Lab notebook: a minibinder for a DNA breaking-rejoining protein from Eubacteriales

Target, a DNA breaking-rejoining protein from Eubacteriales (the chain may be one domain of it): MQQIICKTGCIQSVGGAIDSTAAQYTITAHVKLYNAVQSARLTVVLQKNVQTWSGTWDDIFVFSAGGAGSAALAHEMRLSSGVYRAKIIADVYDPGGIRADTSTVYTAERIVS
Starting binder, a 79-residue minibinder: MKNPKFKSSFLANAALVFRFESEEDRTAYLFVMEDENGLYALFSQEGKGTIPFSELEEDAREEIKRALREKGIENVRFN

The predicted pose of the binder on its target:
């Protein structure tokens, strides 16, 4: 729900969410680069809070995709009761394959009953 | 994506996301975002990642445009 924008020299916007559909949840991520000659790779790590008092998060599932100038991906899955977030990692590459930038943001926490 | 049908939309961190279902293919999503030049959209199918709009079949392109019109969204650039 809350917008998370991590602006760097190459990344115009990056974000995502955990949303519900019928009996499942959809984890989404997107990134837009300033320069379309560059490419982006999104890595999304779905995490579940396992100890509320410590803020400890377990990695539940990981998925990724790339794109020229921008990228977006979504994954649907069932979630057990708990509190979840998605860590979204955006890596930016020049045409030669050298990483030009990286950014990490988190979705708002989602309570699953 | 063959013969998609727009089903729902939701907000996802400065993106409006449209959900499209198909009897023959996996669910797909259109992410509508704002950049410095206005509205920009990306199409992504579960399991395939981002798909350029020009590579979509005509029925998919038309359903996407219909969904945007239904939400009152105009002047969207596609990747």
């Amino acid at each position: 729900m809350q917008q998370i924008i991590c602006k760097t020299g190459c990344i115009q916007s990056v974000g995502g969410a955990i949303d519900s559909t019928a009996a499942q949840y959809t984890i989404t991520a997107h990134v837009k680069l300033y320069n379309a000659v560059q490419s982006a790779r999104l890595t999304v790590v779905l995490q579940k809070n396992v100890q509320t008092w410590s803020g400890t998060w377990d990695d539940i599932f990981v998925f990724s995709a790339g794109g020229a100038g921008s990228a977006a991906l979504a994954h649907e899955m069932r979630l057990s009761s708990g509190v979840y977030r998605a860590k979204i990692i955006a890596d930016v590459y020049d045409p030669g394959g050298i990483r030009a930038d990286t950014s990490t943001v988190y979705t708002a926490e989602r309570i699953v009953s | 994506m063959k013969n998609p049908k727009f089903k729902s939309s939701f907000l996802a961190n400065a993106a409006l996301v449209f959900r499209f279902e198909s009897e023959e293919d996996r669910t797909a999503y259109l992410f509508v975002m704002e950049d410095e030049n206005g509205l920009y959209a990306l199409f992504s199918q579960e399991g395939k990642g981002t798909i350029p709009f020009s590579e979509l079949e005509e029925d998919a392109r038309e359903e996407i445009k219909r969904a945007l019109r239904e939400k009152g969204i105009e002047n969207v650039r596609f990747n």

The site lies mostly on target strands: Q12 to T21, T26 to K32, and A65 to E76, with A22, G69 and S70 in loops. It is rich in glycine and alanine, so much of what it offers is backbone and small, shallow surface. Charge is sparse: D19 and E76 are negative, K32 is positive. Structures and binding outcomes here are all computed from modeled complexes of the two chains; none is measured. Each round mutates the parent sequence, meaning the best design so far, and a mutation is carried forward only if the predicted result beats that parent. The starting binder has no confidently modeled position on the target, so its contacts cannot be listed.

The first round makes two mutations, F to Y at position 31, in strand 3 of the binder, and E to R at position 46, in a loop. Neither old residue has a dependable contact to report. Together they are predicted to weaken binding to the target, and the parent sequence stays. Y31 and R46 have no reliable placement either. Tyrosine keeps the ring but adds a polar hydroxyl, while arginine reverses a charge; the model does not show which matters.

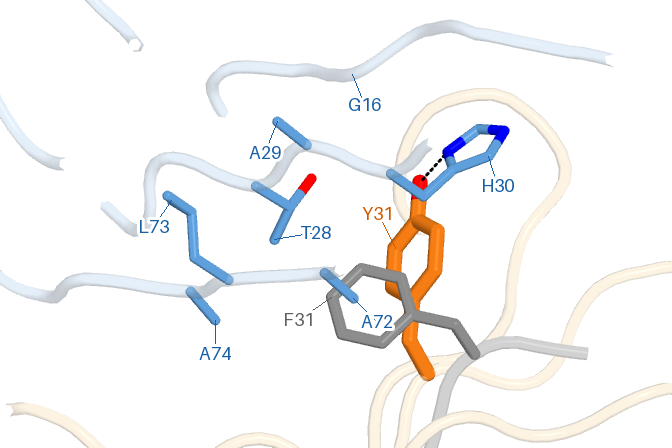
Close-up of F to Y at position 31, old side chain gray and new one orange, with target residues including T28, H30, A72 and A74 in blue. Only one of the repeated predictions is pictured each time, with dashes for its possible hydrogen bonds; only those that persist from model to model count as bonds in the text.

Next come F to M at position 31 and E to P at position 36, a loop position. The contacts of F31 and E36 are still undefined. The pair, applied to this binder, is predicted to yield a looser binder of the target, so the parent sequence is kept. Methionine is greasy but has no aromatic ring, and proline stiffens a loop while removing a negative charge. Either could contribute, and no contact separates them.

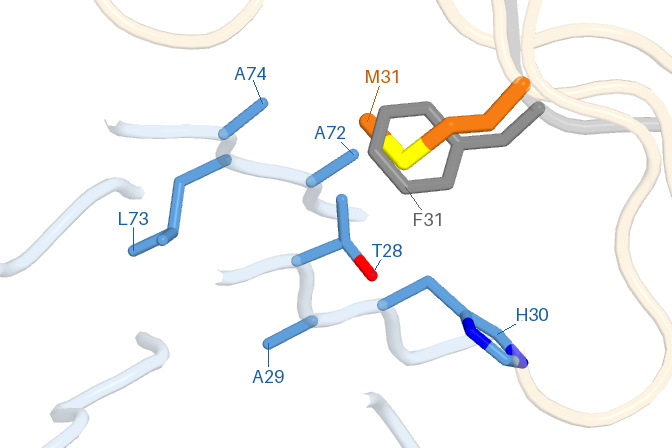
Close-up of F to M at position 31, with T28, H30, A72, L73 and A74 of the target.

The following round pairs A to K at position 12, in strand 1, with M to N at position 33, in strand 3. Nothing certain can be said of what A12 or M33 touches. Predicted affinity class for the pair: compromised. The parent sequence is unchanged. The new residues have no trustworthy contacts. One mutation brings a long charged chain and the other trades a greasy side chain for a polar one, so the loss cannot be assigned to either.

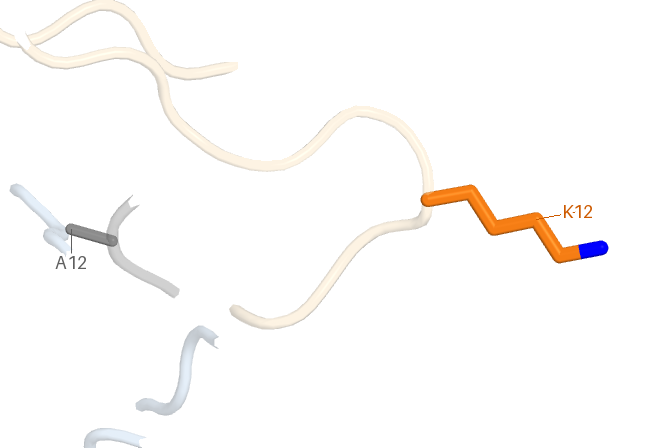
Close-up of A to K at position 12, with the old binder laid onto the new pose and no target residue close enough to be drawn.

Two loop positions change now: D to Q at position 35 and E to T at position 46. Both old residues are acidic, with no established partner on the target. If both mutations were made, binding to the target would probably be compromised, and the parent sequence stands. Q35 and T46 remain without a clear placement. Both changes remove negative charge, which may cost something near a basic target residue, though the model does not confirm it.

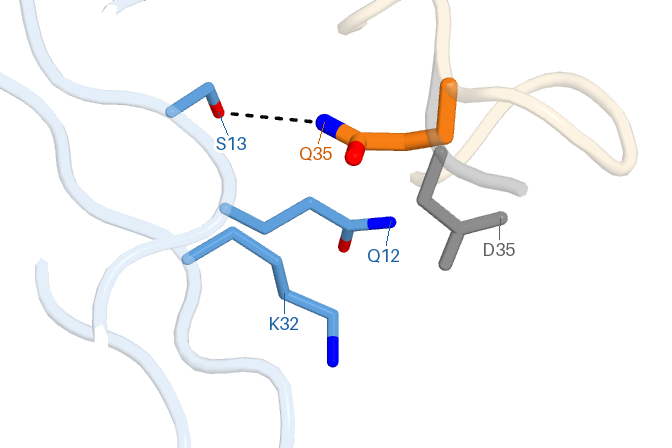
Close-up of D to Q at position 35, with Q12, S13 and K32 of the target.

Position 31 is then mutated alone, F to S. The parent's F31 still lacks a defined contact. There is reason to expect, from the prediction, that F to S at position 31 makes binding to the target weaker. F31 is retained. S31 has no confident placement, but this single mutation shows that the position matters to the prediction. Serine is small and polar, so the likely loss is greasy aromatic surface.

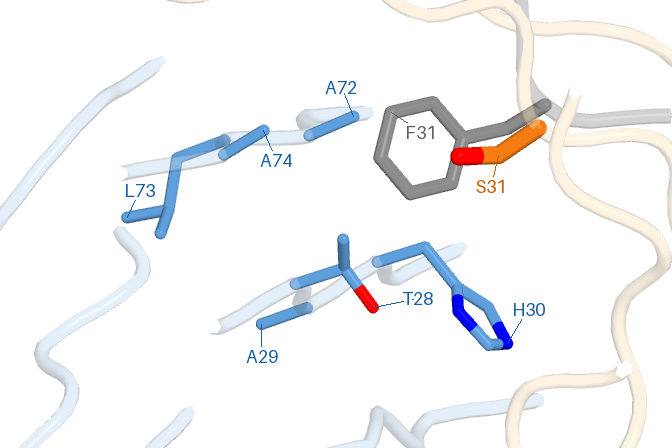
Close-up of F to S at position 31, with T28, H30, A72, L73 and A74 of the target.

Another pair follows: F to S at position 10, in strand 1, and F to W at position 31. Neither phenylalanine has a settled partner in the model. Together these mutations are predicted to weaken binding to the target, and the parent sequence keeps both phenylalanines. No reliable new contact appears. Tryptophan is aromatic but bulkier than phenylalanine, and S10 gives up a ring altogether; their separate effects are unknown.

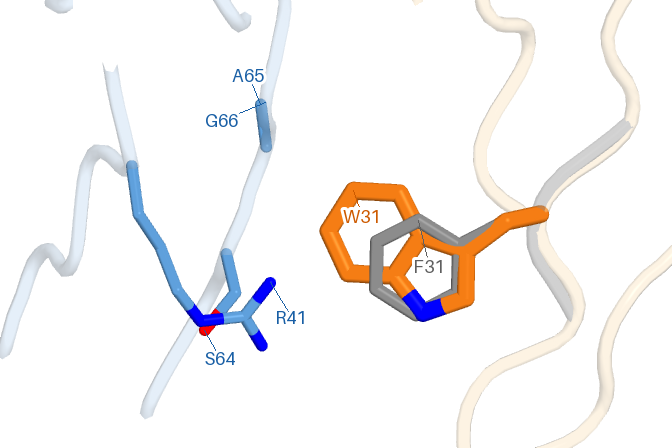
Close-up of F to W at position 31, with the old binder laid onto the new pose and R41, S64, A65 and G66 of the target.

The next mutation is A to P at position 15, in strand 2, where the old alanine has no known target contact. A to P at position 15, applied to this binder, is predicted to yield a binder equivalent to the running best. With no gain, it is not carried forward. Proline often disturbs strands because it lacks a backbone NH, yet the prediction tolerates it here, and no contact explains why.

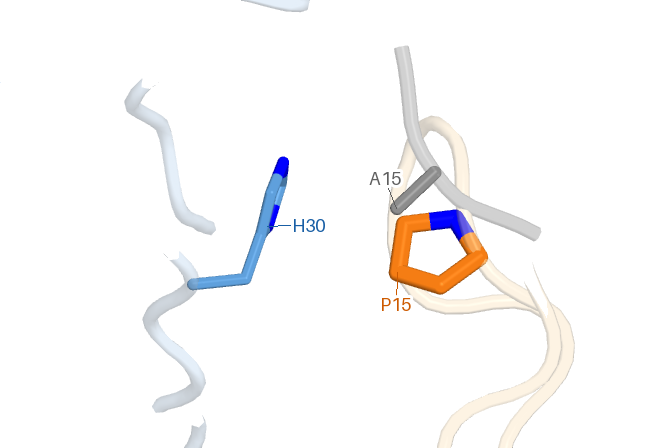
Close-up of A to P at position 15, with H30 of the target.

Positions 12 and 33 return together, as A to S at position 12 and M to F at position 33. As before, A12 and M33 have no dependable contacts. Predicted affinity class for the pair: improved, and by a large margin. Both mutations enter the parent sequence. The binder now has a confident pose: S12 hydrogen-bonds to target D19 and T28 and packs against T28, while F33 lies against H30 and K32. A small polar side chain and a broad aromatic one both appear to suit their surroundings, but their shares of the gain are not separated.

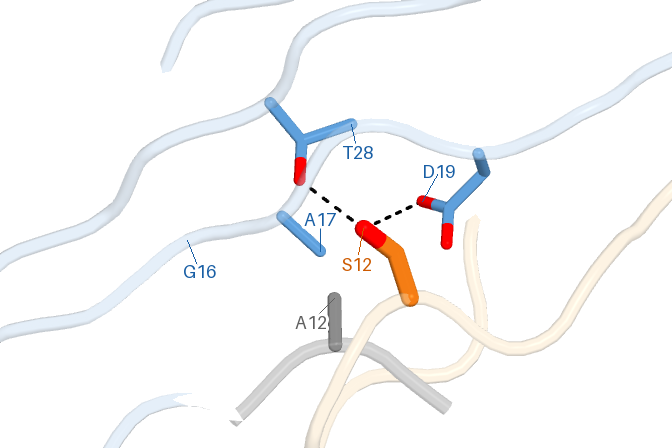
Close-up of A to S at position 12, with G16, A17, D19 and T28 of the target.

With a pose in hand, old contacts can be read. The mutations are E to Q at position 36, in a loop, and T to F at position 50, in strand 5. E36 hydrogen-bonds to target Q12 and packs on it. T50 pairs backbone to backbone with G66, and its side chain hydrogen-bonds to the backbone of G66 and A72. If both were made, binding to the target would probably be badly compromised. The parent sequence keeps E36 and T50. The confident pose disappears. Phenylalanine cannot replace threonine's side-chain hydrogen bonds, a plausible cause, though E36 changes too.

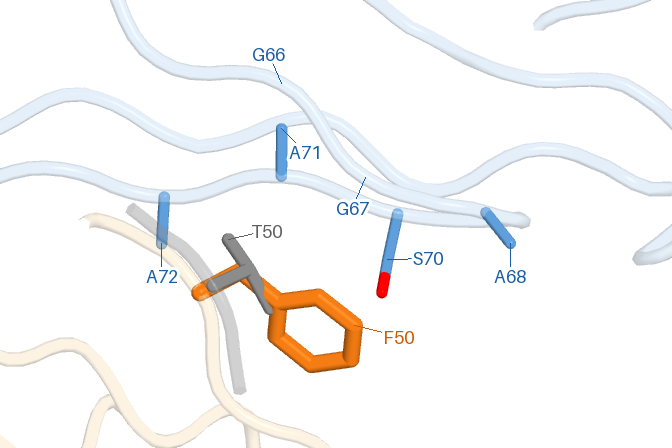
Close-up of T to F at position 50, with G66, G67, A68, S70, A71 and A72 of the target.

Now S to E at position 8, in strand 1, where the serine makes no steady contact with the target. There is reason to expect, from the prediction, that this mutation makes binding to the target stronger. E8 joins the parent sequence. Its side chain hydrogen-bonds to the backbone of A22 and packs on A22, and F31 gains packing on H30. The longer side chain probably helps by reaching that backbone. It also sits near E76, a like charge that is a likely drawback.

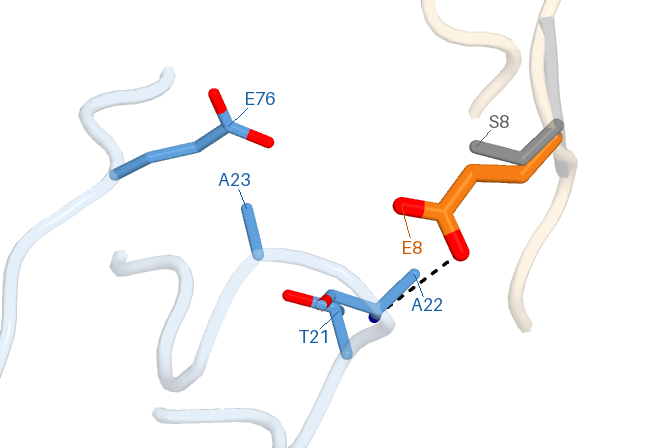
Close-up of S to E at position 8, with T21, A22, A23 and E76 of the target.

Position 12 is revisited, S to Q. S12 hydrogen-bonds to D19 and T28 and packs on T28. S to Q at position 12 is predicted to weaken binding to the target severely, so S12 stays. Q12 of the binder still hydrogen-bonds to T28 and touches more surface, packing on G16, A17 and T28, but the bond to D19 is gone. Elsewhere, E8 loses its hydrogen bond to the A22 backbone and F10 its packing on T26. The larger side chain probably fits poorly, and its extra contacts do not compensate.

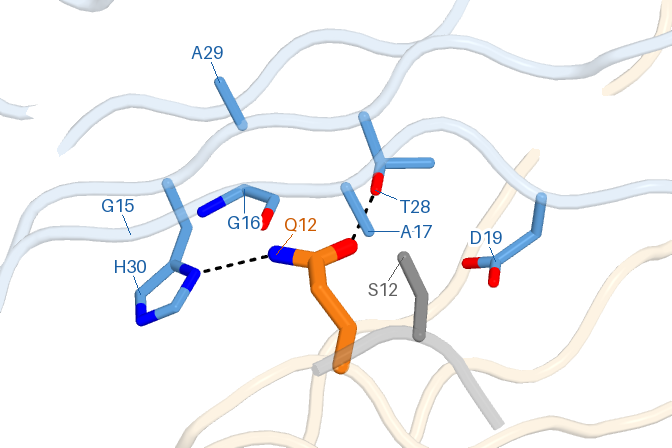
Close-up of S to Q at position 12, with G16, A17, D19, T28 and H30 of the target.

The same position is tested with S to R, replacing the same S12 contacts with D19 and T28. S to R at position 12, applied to this binder, is predicted to yield a much looser binder of the target. Serine is kept again. The confident pose is lost, so no new contact can be named. Arginine's positive charge might seem suited to D19, but its length is a likely problem, in line with the glutamine result.

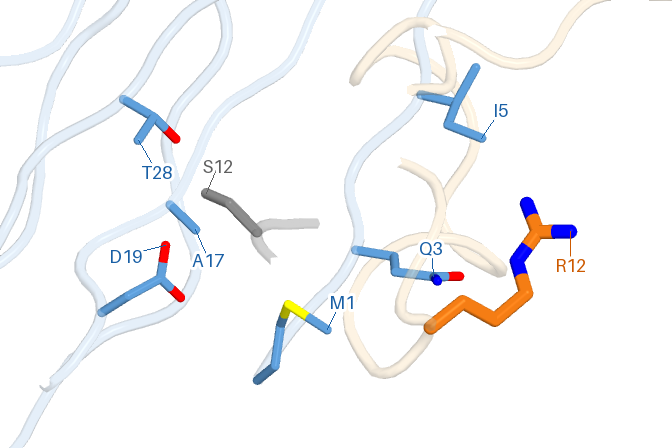
Close-up of S to R at position 12, with the variant laid onto the earlier design's pose and M1, Q3, I5, A17, D19 and T28 of the target.

L to F at position 11, in strand 1, is paired with E to D at position 46. L11 only grazes D19, and E46 only grazes A74. Predicted affinity class for the pair: unaltered. The parent sequence keeps L11 and E46. F11 still skims D19, and D46 now lies at the edge of H75. D35 gains packing on K32, while F31 loses H30, F33 loses K32 and E36 loses its hydrogen bond to Q12. These shifts may offset one another.

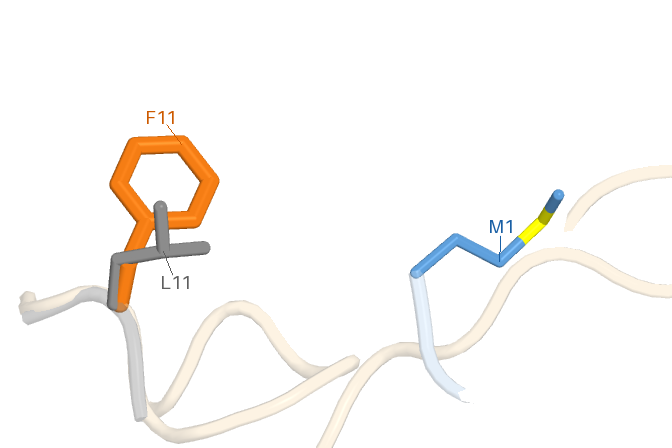
Close-up of L to F at position 11, with M1 of the target.

Two acids are introduced next: E to D at position 8 and L to D at position 42, in strand 4. E8 hydrogen-bonds to the A22 backbone and packs on A22, close to E76; L42 packs on S70 and A72. If both were made, binding to the target would probably be compromised. E8 and L42 remain. D8 has no steady contact, perhaps because aspartate is shorter, and D42 exchanges greasy packing for a hydrogen bond to S70. The salt bridge between D35 and K32 is also lost. The pair does not show which change costs more.

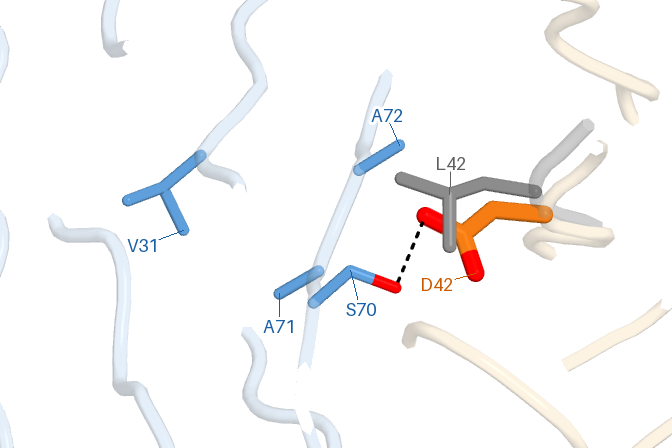
Close-up of L to D at position 42, with V31, S70, A71 and A72 of the target.

At the C-terminal end, in a loop, comes N to Q at position 79. N79 scarcely reaches S70. There is reason to expect, from the prediction, that N to Q at position 79 makes binding to the target stronger. Q79 is carried forward. Its side chain hydrogen-bonds to the backbone of A68 and S70 and packs on G69 and S70. Glutamine keeps asparagine's amide on a longer chain, which probably accounts for the better reach. The gain holds although F31 loses packing on H30, F33 on K32 and S44 on A72.

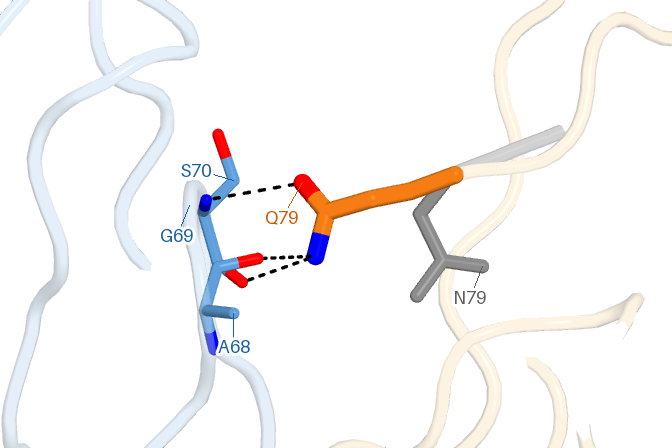
Close-up of N to Q at position 79, with A68, G69 and S70 of the target.

K to V at position 7, in strand 1, replaces a lysine with no steady target contact. K to V at position 7 is predicted to leave binding to the target unchanged, and the parent sequence keeps K7. V7 makes no steady contact either. Losing a positive charge seems to matter little where the side chain does not engage the target.

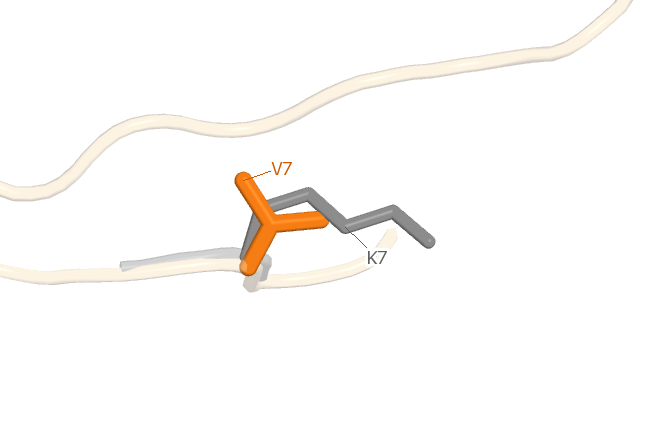
Close-up of K to V at position 7, with no target residue close enough to be drawn.

Position 42 is then changed alone, L to I. L42 packs on S70, A71 and A72. L to I at position 42, applied to this binder, is predicted to yield a looser binder of the target, so leucine is kept. I42 packs on the same residues, so its own contacts do not explain the loss. Nearby, T50 loses packing on A71 and Q79 on G69, while R77 comes close to K32, a like charge. The different branching of isoleucine may disturb the fit.

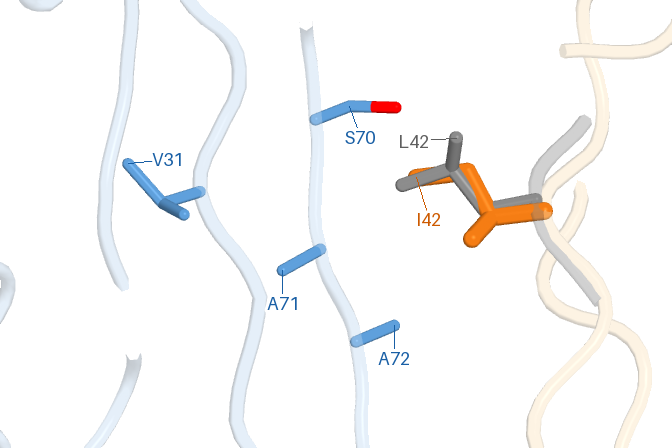
Close-up of L to I at position 42, with V31, S70, A71 and A72 of the target.

The best design overall is the parent sequence that stands after this round. It carries S to E at position 8, A to S at position 12, M to F at position 33 and N to Q at position 79, and it is predicted to bind far better than the starting binder, with a confident pose.

Final binder: MKNPKFKESFLSNAALVFRFESEEDRTAYLFVFEDENGLYALFSQEGKGTIPFSELEEDAREEIKRALREKGIENVRFQ

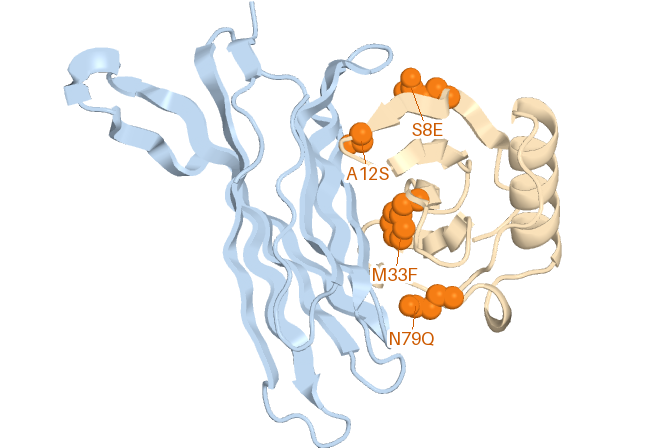
The whole final complex, target in pale blue and binder in pale orange, with the side chains that differ from the start as orange spheres.

What the predictions favor for this target is a binder that fits small residues closely and reaches exposed backbone. Binder position 12 wants a small polar side chain: serine bonds to D19 and T28, while glutamine and arginine, each tried alone, are far worse. Position 31 wants phenylalanine, which packs on T28, A72, L73 and A74; serine alone is worse, and tyrosine, methionine and tryptophan lose in pairs. F10 packs along D19, T21, T26 and T28, and F33 packs on H30, though F33 arrived together with S12. Position 42 wants leucine against S70, A71 and A72, since even isoleucine is worse.

Side chains that reach backbone also help: E8 to A22, Q79 to A68 and S70, and T50 and S44 to A72. T50 also pairs through its own backbone with G66, and threonine looks worth keeping there, though its replacement was tested only alongside a change at E36. Opposite charges complete the interface, with R19 facing E76 and D35 facing K32.

The predictions advise against long side chains at position 12, against losing the ring at position 31, and against counting contacts as proof of a better fit. They also suggest that changes at positions without steady target contact, such as 7, bring little.